# Exploring a minibinder for a Tol-Pal-associated thioesterase

The target is the Tol-Pal system-associated acyl-CoA thioesterase from Alteromonadaceae.

Target sequence: MNIFNIKARVYFEDTDAGGIVYHANYLKYMERARTDWIRNIGVSQQNLLEQSVAFVVKDITLSYKKSAKLDEMLTITCHPLKIGNVSVAIEQQIYNKNDEILVSGLVKIACVDPKLQKPVKIPSSILREMRSDS

Starting binder sequence: MNVEELIQVARRHAEVYDGEIVKIDVSYEESKDVIRIKGIYYFDRGMVLRVKIRYDKKTGTMKIRIRMLKMPHQ

Here is the predicted structure of the unmutated complex.
Amino acid sequence: MNIFNIKARVYFEDTDAGGIVYHANYLKYMERARTDWIRNIGVSQQNLLEQSVAFVVKDITLSYKKSAKLDEMLTITCHPLKIGNVSVAIEQQIYNKNDEILVSGLVKIACVDPKLQKPVKIPSSILREMRSDS
Amino acid sequence: MNVEELIQVARRHAEVYDGEIVKIDVSYEESKDVIRIKGIYYFDRGMVLRVKIRYDKKTGTMKIRIRMLKMPHQ
């Protein structure tokens, strides 16, 4: 099974005075991975705008197990677990170069109409792309 | 980590989201082995986030849950 991932290097701006990554910065790595996953399955930001939909994060659960340090190369995964008609449940993991798990996450994103701020069905063309990639 | 530090961690997670926080409601519970934080963060454009932390004092592990209770409006 191929699980989508991206790499990110820990820079000074990502760390506290002790040289470890701020806890909240892992949210940014995870968001980047989700954005790149959606692009990789063929769904651009422009396509979302043209169809008047957006994805918002409704729920996140994170387990912080081990810290990342300055200059480490991280792998951030994006594994959709359940692709519903309105929402997608995504498992995300962050590993160091030694394949040790640092952060484990479960993220629920929902498709919304950005003007009405209400849940809407994922457009069928996008849903097809998400399900064919899973 | 102590309660004060964990409250700051919760706030930093809310600060990742776009907008200005205009109201905060925070509570905590501390037992022998566990600290729990609950923060509700109200944003200037109507978004409301809830951040919960469970910190295990014995292992040093931390579980965080973030839920958007209300979406921002235009």

Every structure and outcome here comes from computational prediction, and none has been confirmed by experiment.

## 1. Ile66Gln

Q: Does Ile66Gln, in the binder's fourth strand, weaken binding to the target?

A: Yes, binding is predicted to be weaker. Ile66 rests against target Leu27 and forms a backbone hydrogen bond with target Ile60. Glutamine keeps that bond but trades the Leu27 contact for packing against Ile60. Its polar amide probably suits these hydrophobic neighbors poorly. The starting design remains the best design so far.

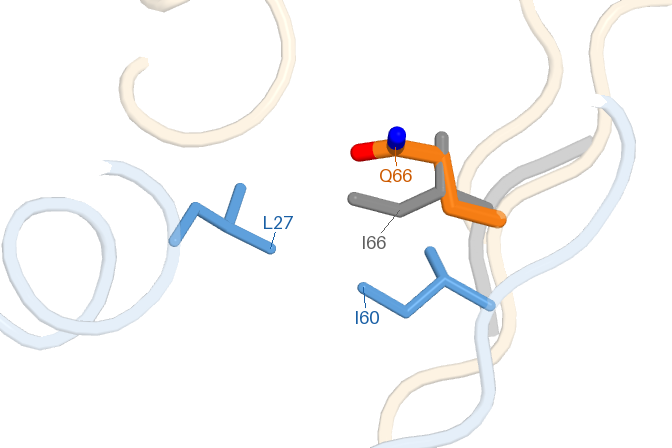
Ile66Gln beside target Leu27 and Ile60, with the old side chain gray, the new one orange and target residues blue. Each close-up shows one of several predicted models, with close polar atoms joined by dashes; the description keeps to bonds found in a majority of the models.

## 2. Arg12Asp

Q: Could Arg12Asp, in the binder's first helix, boost affinity?

A: Yes, it is predicted to boost binding. Arg12 lies against target Tyr22, whereas aspartate only grazes target Ala24. Elsewhere, binder Met1 gains contact with target His23, and binder Lys63 shifts from target Thr61 to Ser63. Since aspartate itself touches so little, the benefit may come from these adjustments or from the reversed charge. Arg12Asp is carried forward.

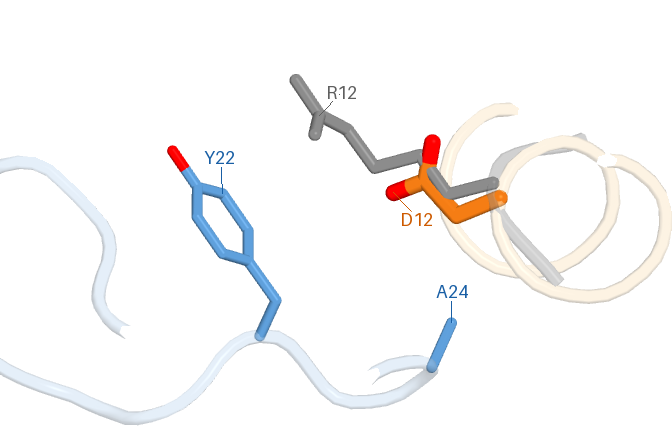
Arg12Asp with target Tyr22 and Ala24.

## 3. Met71Leu

Q: Can you tell whether Met71Leu, in the loop after the binder's fourth strand, damages the interface?

A: Binding is expected to hold. Methionine touches target Val112, Gln117 and Lys118, and the shorter leucine retains Val112 and Gln117. Binder Met68 gains a backbone hydrogen bond to target Lys58, while binder Lys63 returns from target Ser63 to Thr61. These small changes appear to balance, and Met71 stays.

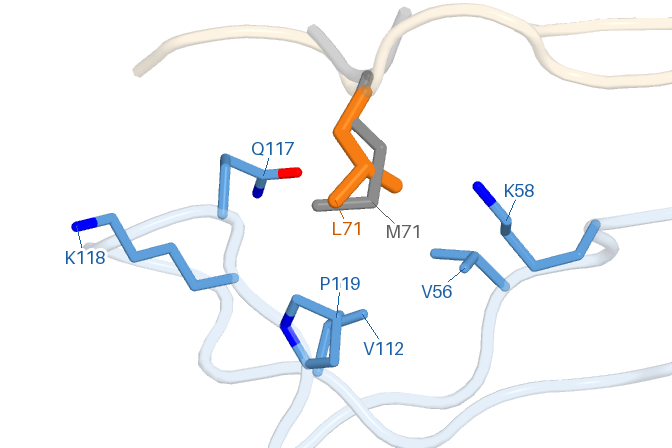
Met71Leu among target residues including Val112, Gln117, Lys118 and Pro119.

## 4. Ile64Val

Q: Could Ile64Val, in the fourth strand, give the binder a tighter hold?

A: Yes, the modelled hold is tighter. Both residues pair with the backbone of target Leu62 and lean on target Tyr64, so the contacts do not explain the gain. Valine keeps the branched, hydrophobic character that suits a strand, and being one carbon smaller may ease the fit. Ile64Val joins the best design so far.

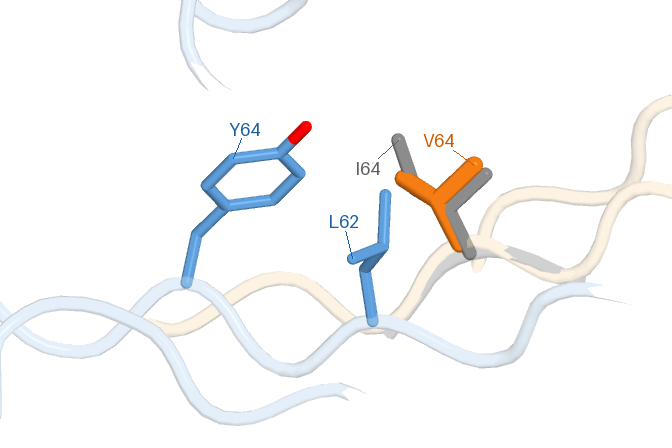
Ile64Val with target Leu62 and Tyr64.

## 5. Val16Asp, Arg65Asn and Met68Gly

Q: What do Val16Asp in the first helix, plus Arg65Asn and Met68Gly in the fourth strand, do to the interaction?

A: They greatly loosen the predicted interaction. Val16 nestles against target Ala24, Leu27 and Lys28. Aspartate keeps Leu27 and forms a salt bridge with Lys28, but loses Ala24. Asn65 replaces packing against target Thr61 with hydrogen bonds to target Asp59, Thr61 and the Ile60 backbone. Gly68 keeps its backbone bond to target Lys58 but loses the packing there.

Burying a charge or making the strand more flexible could outweigh the new polar contacts, though no single substitution can be blamed. None is kept.

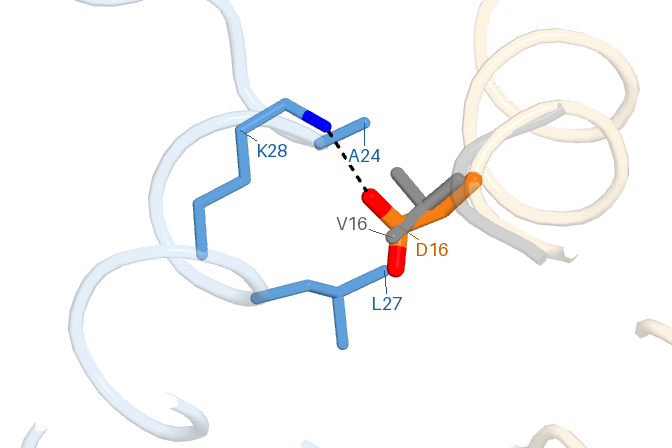
Val16Asp with target Ala24, Leu27 and Lys28.

## 6. Tyr17Phe, Thr61Asp and Lys63Ile

Q: How would you characterize binding with Tyr17Phe in a binder loop, plus Thr61Asp and Lys63Ile in its fourth strand?

A: Predicted binding improves. Tyr17 only brushes target Val57 and Ile60, while phenylalanine, lacking the hydroxyl, settles against Val57. Binder residue 61 scarcely reaches target Tyr64 in either form. Lys63 touches target Thr61 in the best design so far, whereas isoleucine merely skims target Thr61, Leu62 and Ser63.

Better hydrophobic packing or isoleucine's preference for strands could contribute, but this variant cannot separate the effects. All three substitutions are carried forward.

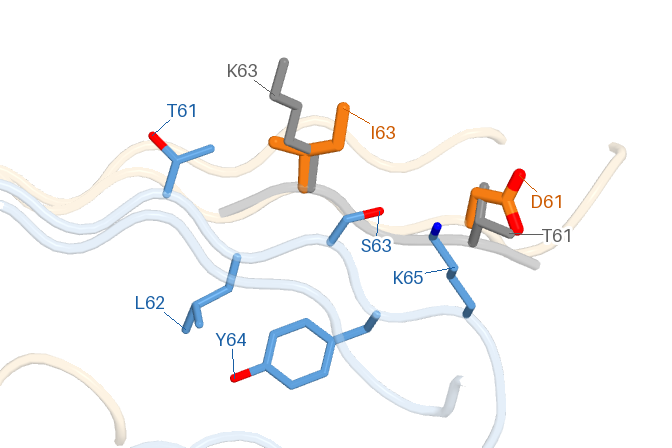
Lys63Ile and Thr61Asp opposite the target stretch from Thr61 to Lys65.

## 7. His13Met

Q: Does His13Met, in the first helix, make this a weaker binder?

A: No, computed binding is essentially unchanged. Both side chains sit among target His23, Ala24, Leu27 and Tyr64. Methionine gives up histidine's hydrogen bond to Tyr64, and binder Val16 loses contact with target Ala24. Filling this space may matter more than making the hydrogen bond. His13 stays.

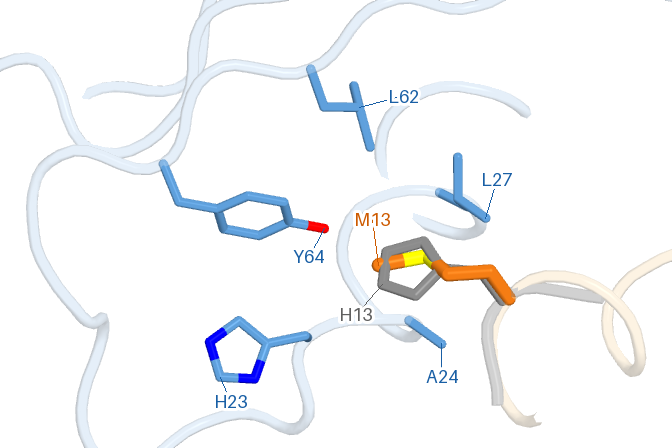
His13Met with target His23, Ala24, Leu27, Leu62 and Tyr64.

## 8. His13Trp

Q: Could His13Trp, at the same helix position, boost affinity?

A: No, it is predicted to reduce binding sharply. Tryptophan touches histidine's partners and also reaches target Leu62, but lacks the hydrogen bond to target Tyr64. Meanwhile, binder Phe17 loses target Val57, and binder Ile66 loses target Leu27. Because methionine drops the same bond without penalty, the likelier cause is a bulky ring disturbing the surrounding packing. The variant is set aside.

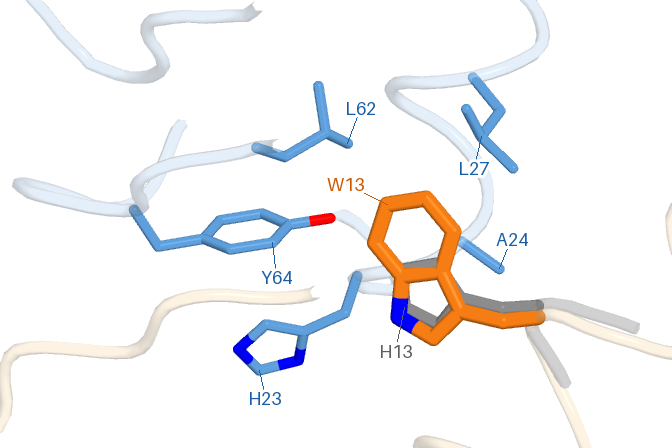
His13Trp with target His23, Ala24, Leu27, Leu62 and Tyr64.

## 9. Met62Ser, Ile66Phe and His73Thr

Q: Do Met62Ser and Ile66Phe in the fourth strand, with His73Thr in the binder's tail, damage the interface?

A: Yes, predicted binding suffers badly. Both strand positions keep their backbone bonds, but serine loses methionine's packing against target His23 and Tyr64. Phe66 retains target Leu27 and adds packing against Ile60 and Leu62. Thr73 loses histidine's faint contact with target Gln117.

Binder Val9, Phe17 and Met71 also part from target His23, Val57 and Lys118, respectively. A gap at position 62 and crowding at 66 might shift the binder, although their effects are not isolated. The best design so far is unchanged.

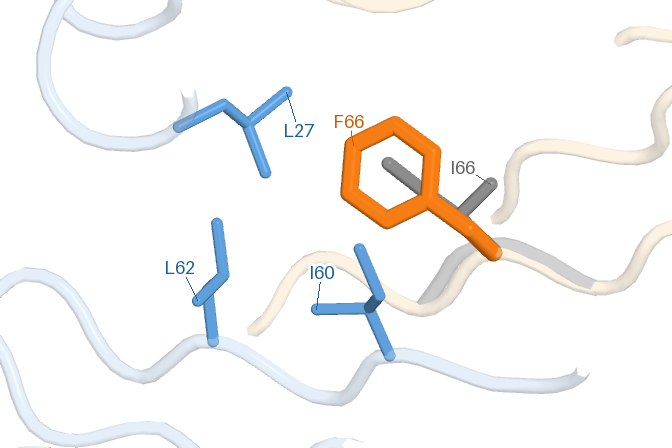
Ile66Phe with target Leu27, Ile60 and Leu62.

## 10. His13Ile

Q: Could His13Ile, in the first helix, tighten the binder's hold?

A: No, the predicted hold stays similar. Isoleucine keeps target Ala24 and Leu27 but loses His23 and Tyr64, including the hydrogen bond. Binder Ile66 gains packing against target Ile60, which may compensate. As with methionine, a moderately sized hydrophobic residue seems acceptable here. His13 is retained.

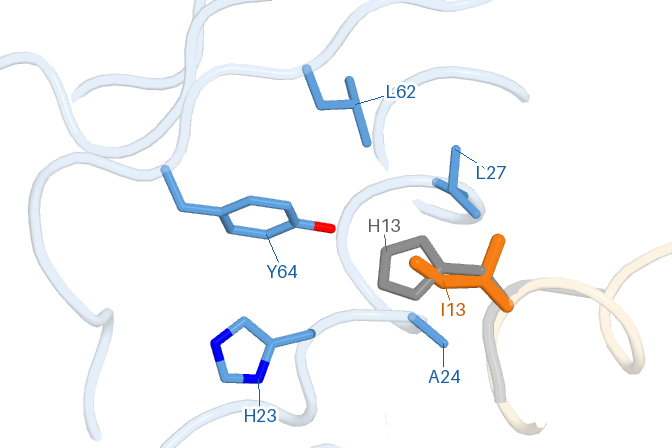
His13Ile with target His23, Ala24, Leu27, Leu62 and Tyr64.

## 11. Arg67His

Q: What does Arg67His, in the fourth strand, do to the interaction?

A: Nothing notable; the modelled interaction holds. Arginine forms a salt bridge with target Asp59, while histidine hydrogen-bonds to that residue and rests against it. Binder Met68 also gains packing against target Lys58. The new contacts plausibly make up for the lost charge pair. Arg67 stays.

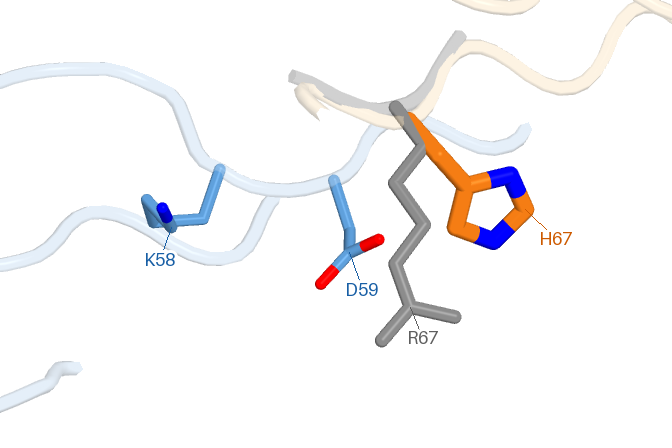
Arg67His with target Lys58 and Asp59.

## 12. Pro72Asn

Q: What is the binding outcome of Pro72Asn, in the binder's tail?

A: Predicted binding is about the same. Rigid proline and the more flexible, polar asparagine each make only glancing contact with target Gln117, suggesting that this position contributes little to the interface. The substitution is not adopted.

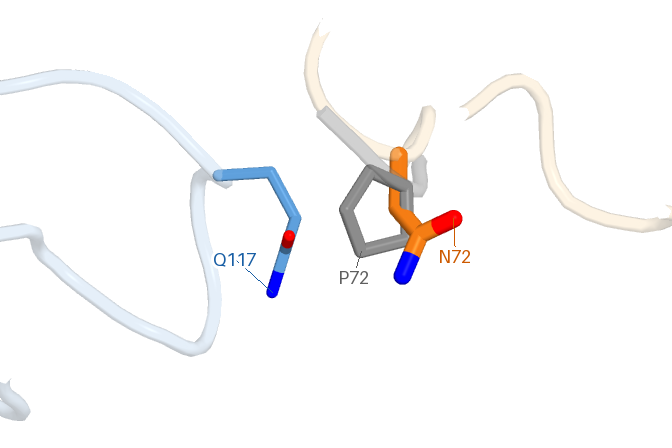
Pro72Asn with target Gln117.

## 13. Met68Tyr

Q: Does Met68Tyr, in the fourth strand, weaken binding?

A: Yes, computed binding is weaker. Tyrosine preserves the backbone bond to target Lys58 and gains contact with target Val57, but binder Phe17 loses its own contact with Val57. Binder Met71 also exchanges target Lys118 for Val56. The new ring may be displacing a useful neighbor, so Met68 is kept.

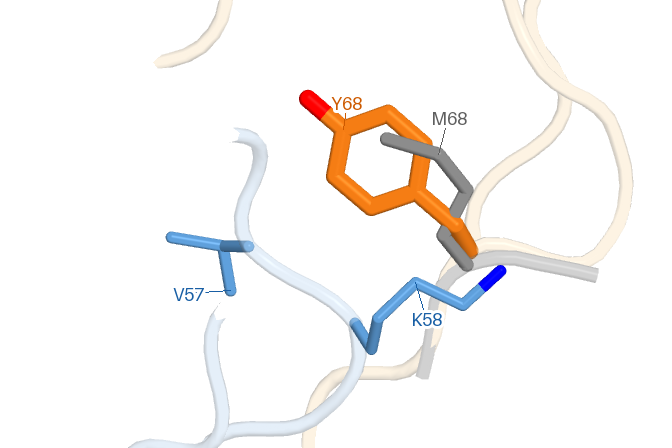
Met68Tyr with target Val57 and Lys58.

## 14. Arg67Lys

Q: Could Arg67Lys, in the fourth strand, boost affinity?

A: No, binding is expected to stay level. Lysine keeps the positive charge but loses the salt bridge, only grazing target Lys58 and Asp59. Binder Ile66 gains packing against target Ile60. Together with the histidine variant, this suggests the bridge is dispensable, perhaps because water competes for the charged groups. Arg67 remains.

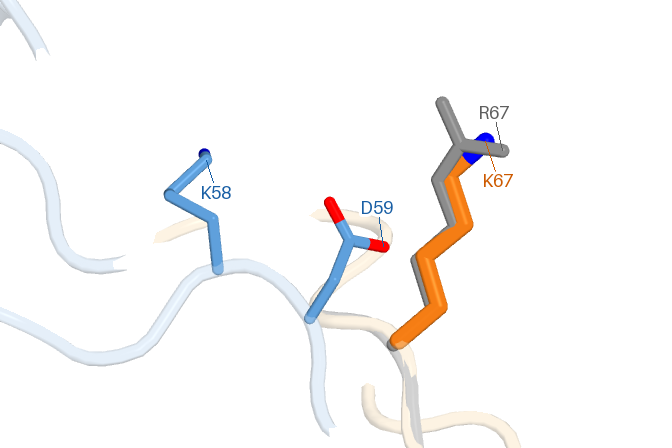
Arg67Lys with target Lys58 and Asp59.

## 15. Val64Asp

Q: Can you tell whether Val64Asp, in the fourth strand, damages the interface?

A: Predicted binding suffers severely. Valine pairs with the backbone of target Leu62 and lies against target Tyr64. With aspartate, the binder cannot be placed reliably on the target, so its contacts are unknown. A charged residue that favors strands poorly could disrupt both packing and pairing. Val64 stays.

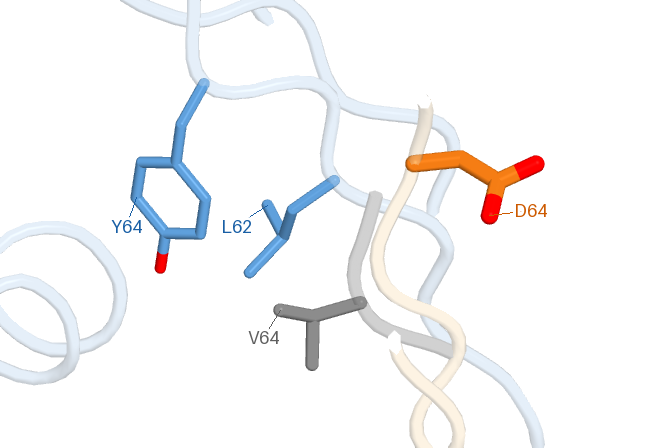
Val64Asp, overlaid on the earlier design's pose, with target Leu62 and Tyr64.

## 16. Met62Ile

Q: Could Met62Ile, in the fourth strand, give the binder a tighter hold?

A: No, the computed hold stays similar. Isoleucine preserves methionine's packing against target His23 and Tyr64 and its backbone bond with Tyr64, while binder Ile66 adds packing against target Ile60. Either hydrophobic side chain seems able to cover this patch. Met62 is retained.

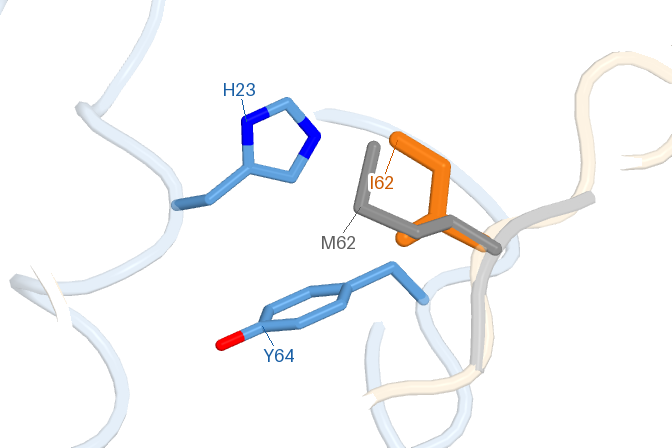
Met62Ile with target His23 and Tyr64.

## What this target wants from a binder

The best design overall carries Arg12Asp, Tyr17Phe, Thr61Asp, Lys63Ile and Ile64Val. It is predicted to bind far better than the start, with a confidently modelled interface.

Final binder sequence: MNVEELIQVARDHAEVFDGEIVKIDVSYEESKDVIRIKGIYYFDRGMVLRVKIRYDKKTGDMIVRIRMLKMPHQ

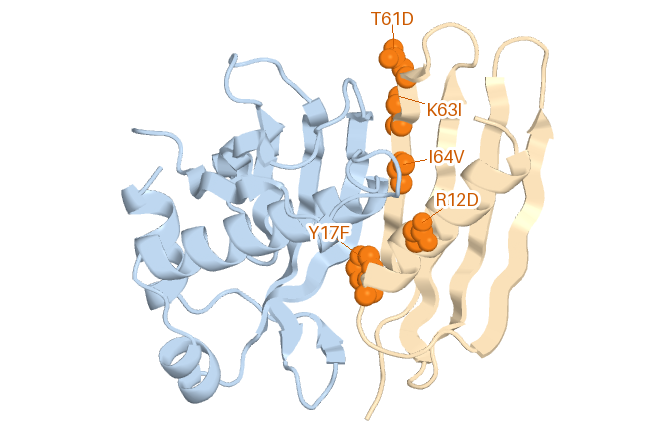
The final complex, with the target pale blue, the binder pale orange and side chains that differ from the start as orange spheres.

The predictions favor a binder strand that pairs with the target's own: binder Met62, Val64, Ile66 and Met68 make backbone hydrogen bonds with target Tyr64, Leu62, Ile60 and Lys58, respectively. Nonaromatic hydrophobic side chains fare best here, with methionine or isoleucine at 62, valine at 64, isoleucine at 66 and methionine at 68.

Alongside, binder Val9, His13 and Val16 cover the target helix bearing His23, Ala24, Leu27 and Lys28. Binder position 13 accepts histidine, methionine or isoleucine, and aspartate is favored over arginine at 12. Binder Phe17 covers target Val57, though its benefit is seen only together with Asp61 and Ile63. Binder positions 67, 71 and 72 tolerate the alternatives tried.

The predictions disfavor aspartate at binder position 64, glutamine at 66, and large rings at 13 or 68. They also disfavor the combinations that put aspartate at 16 with asparagine at 65 and glycine at 68, or serine at 62 with phenylalanine at 66 and threonine at 73. Overall, they favor a snug hydrophobic fit over extra contacts that cost neighboring residues their packing.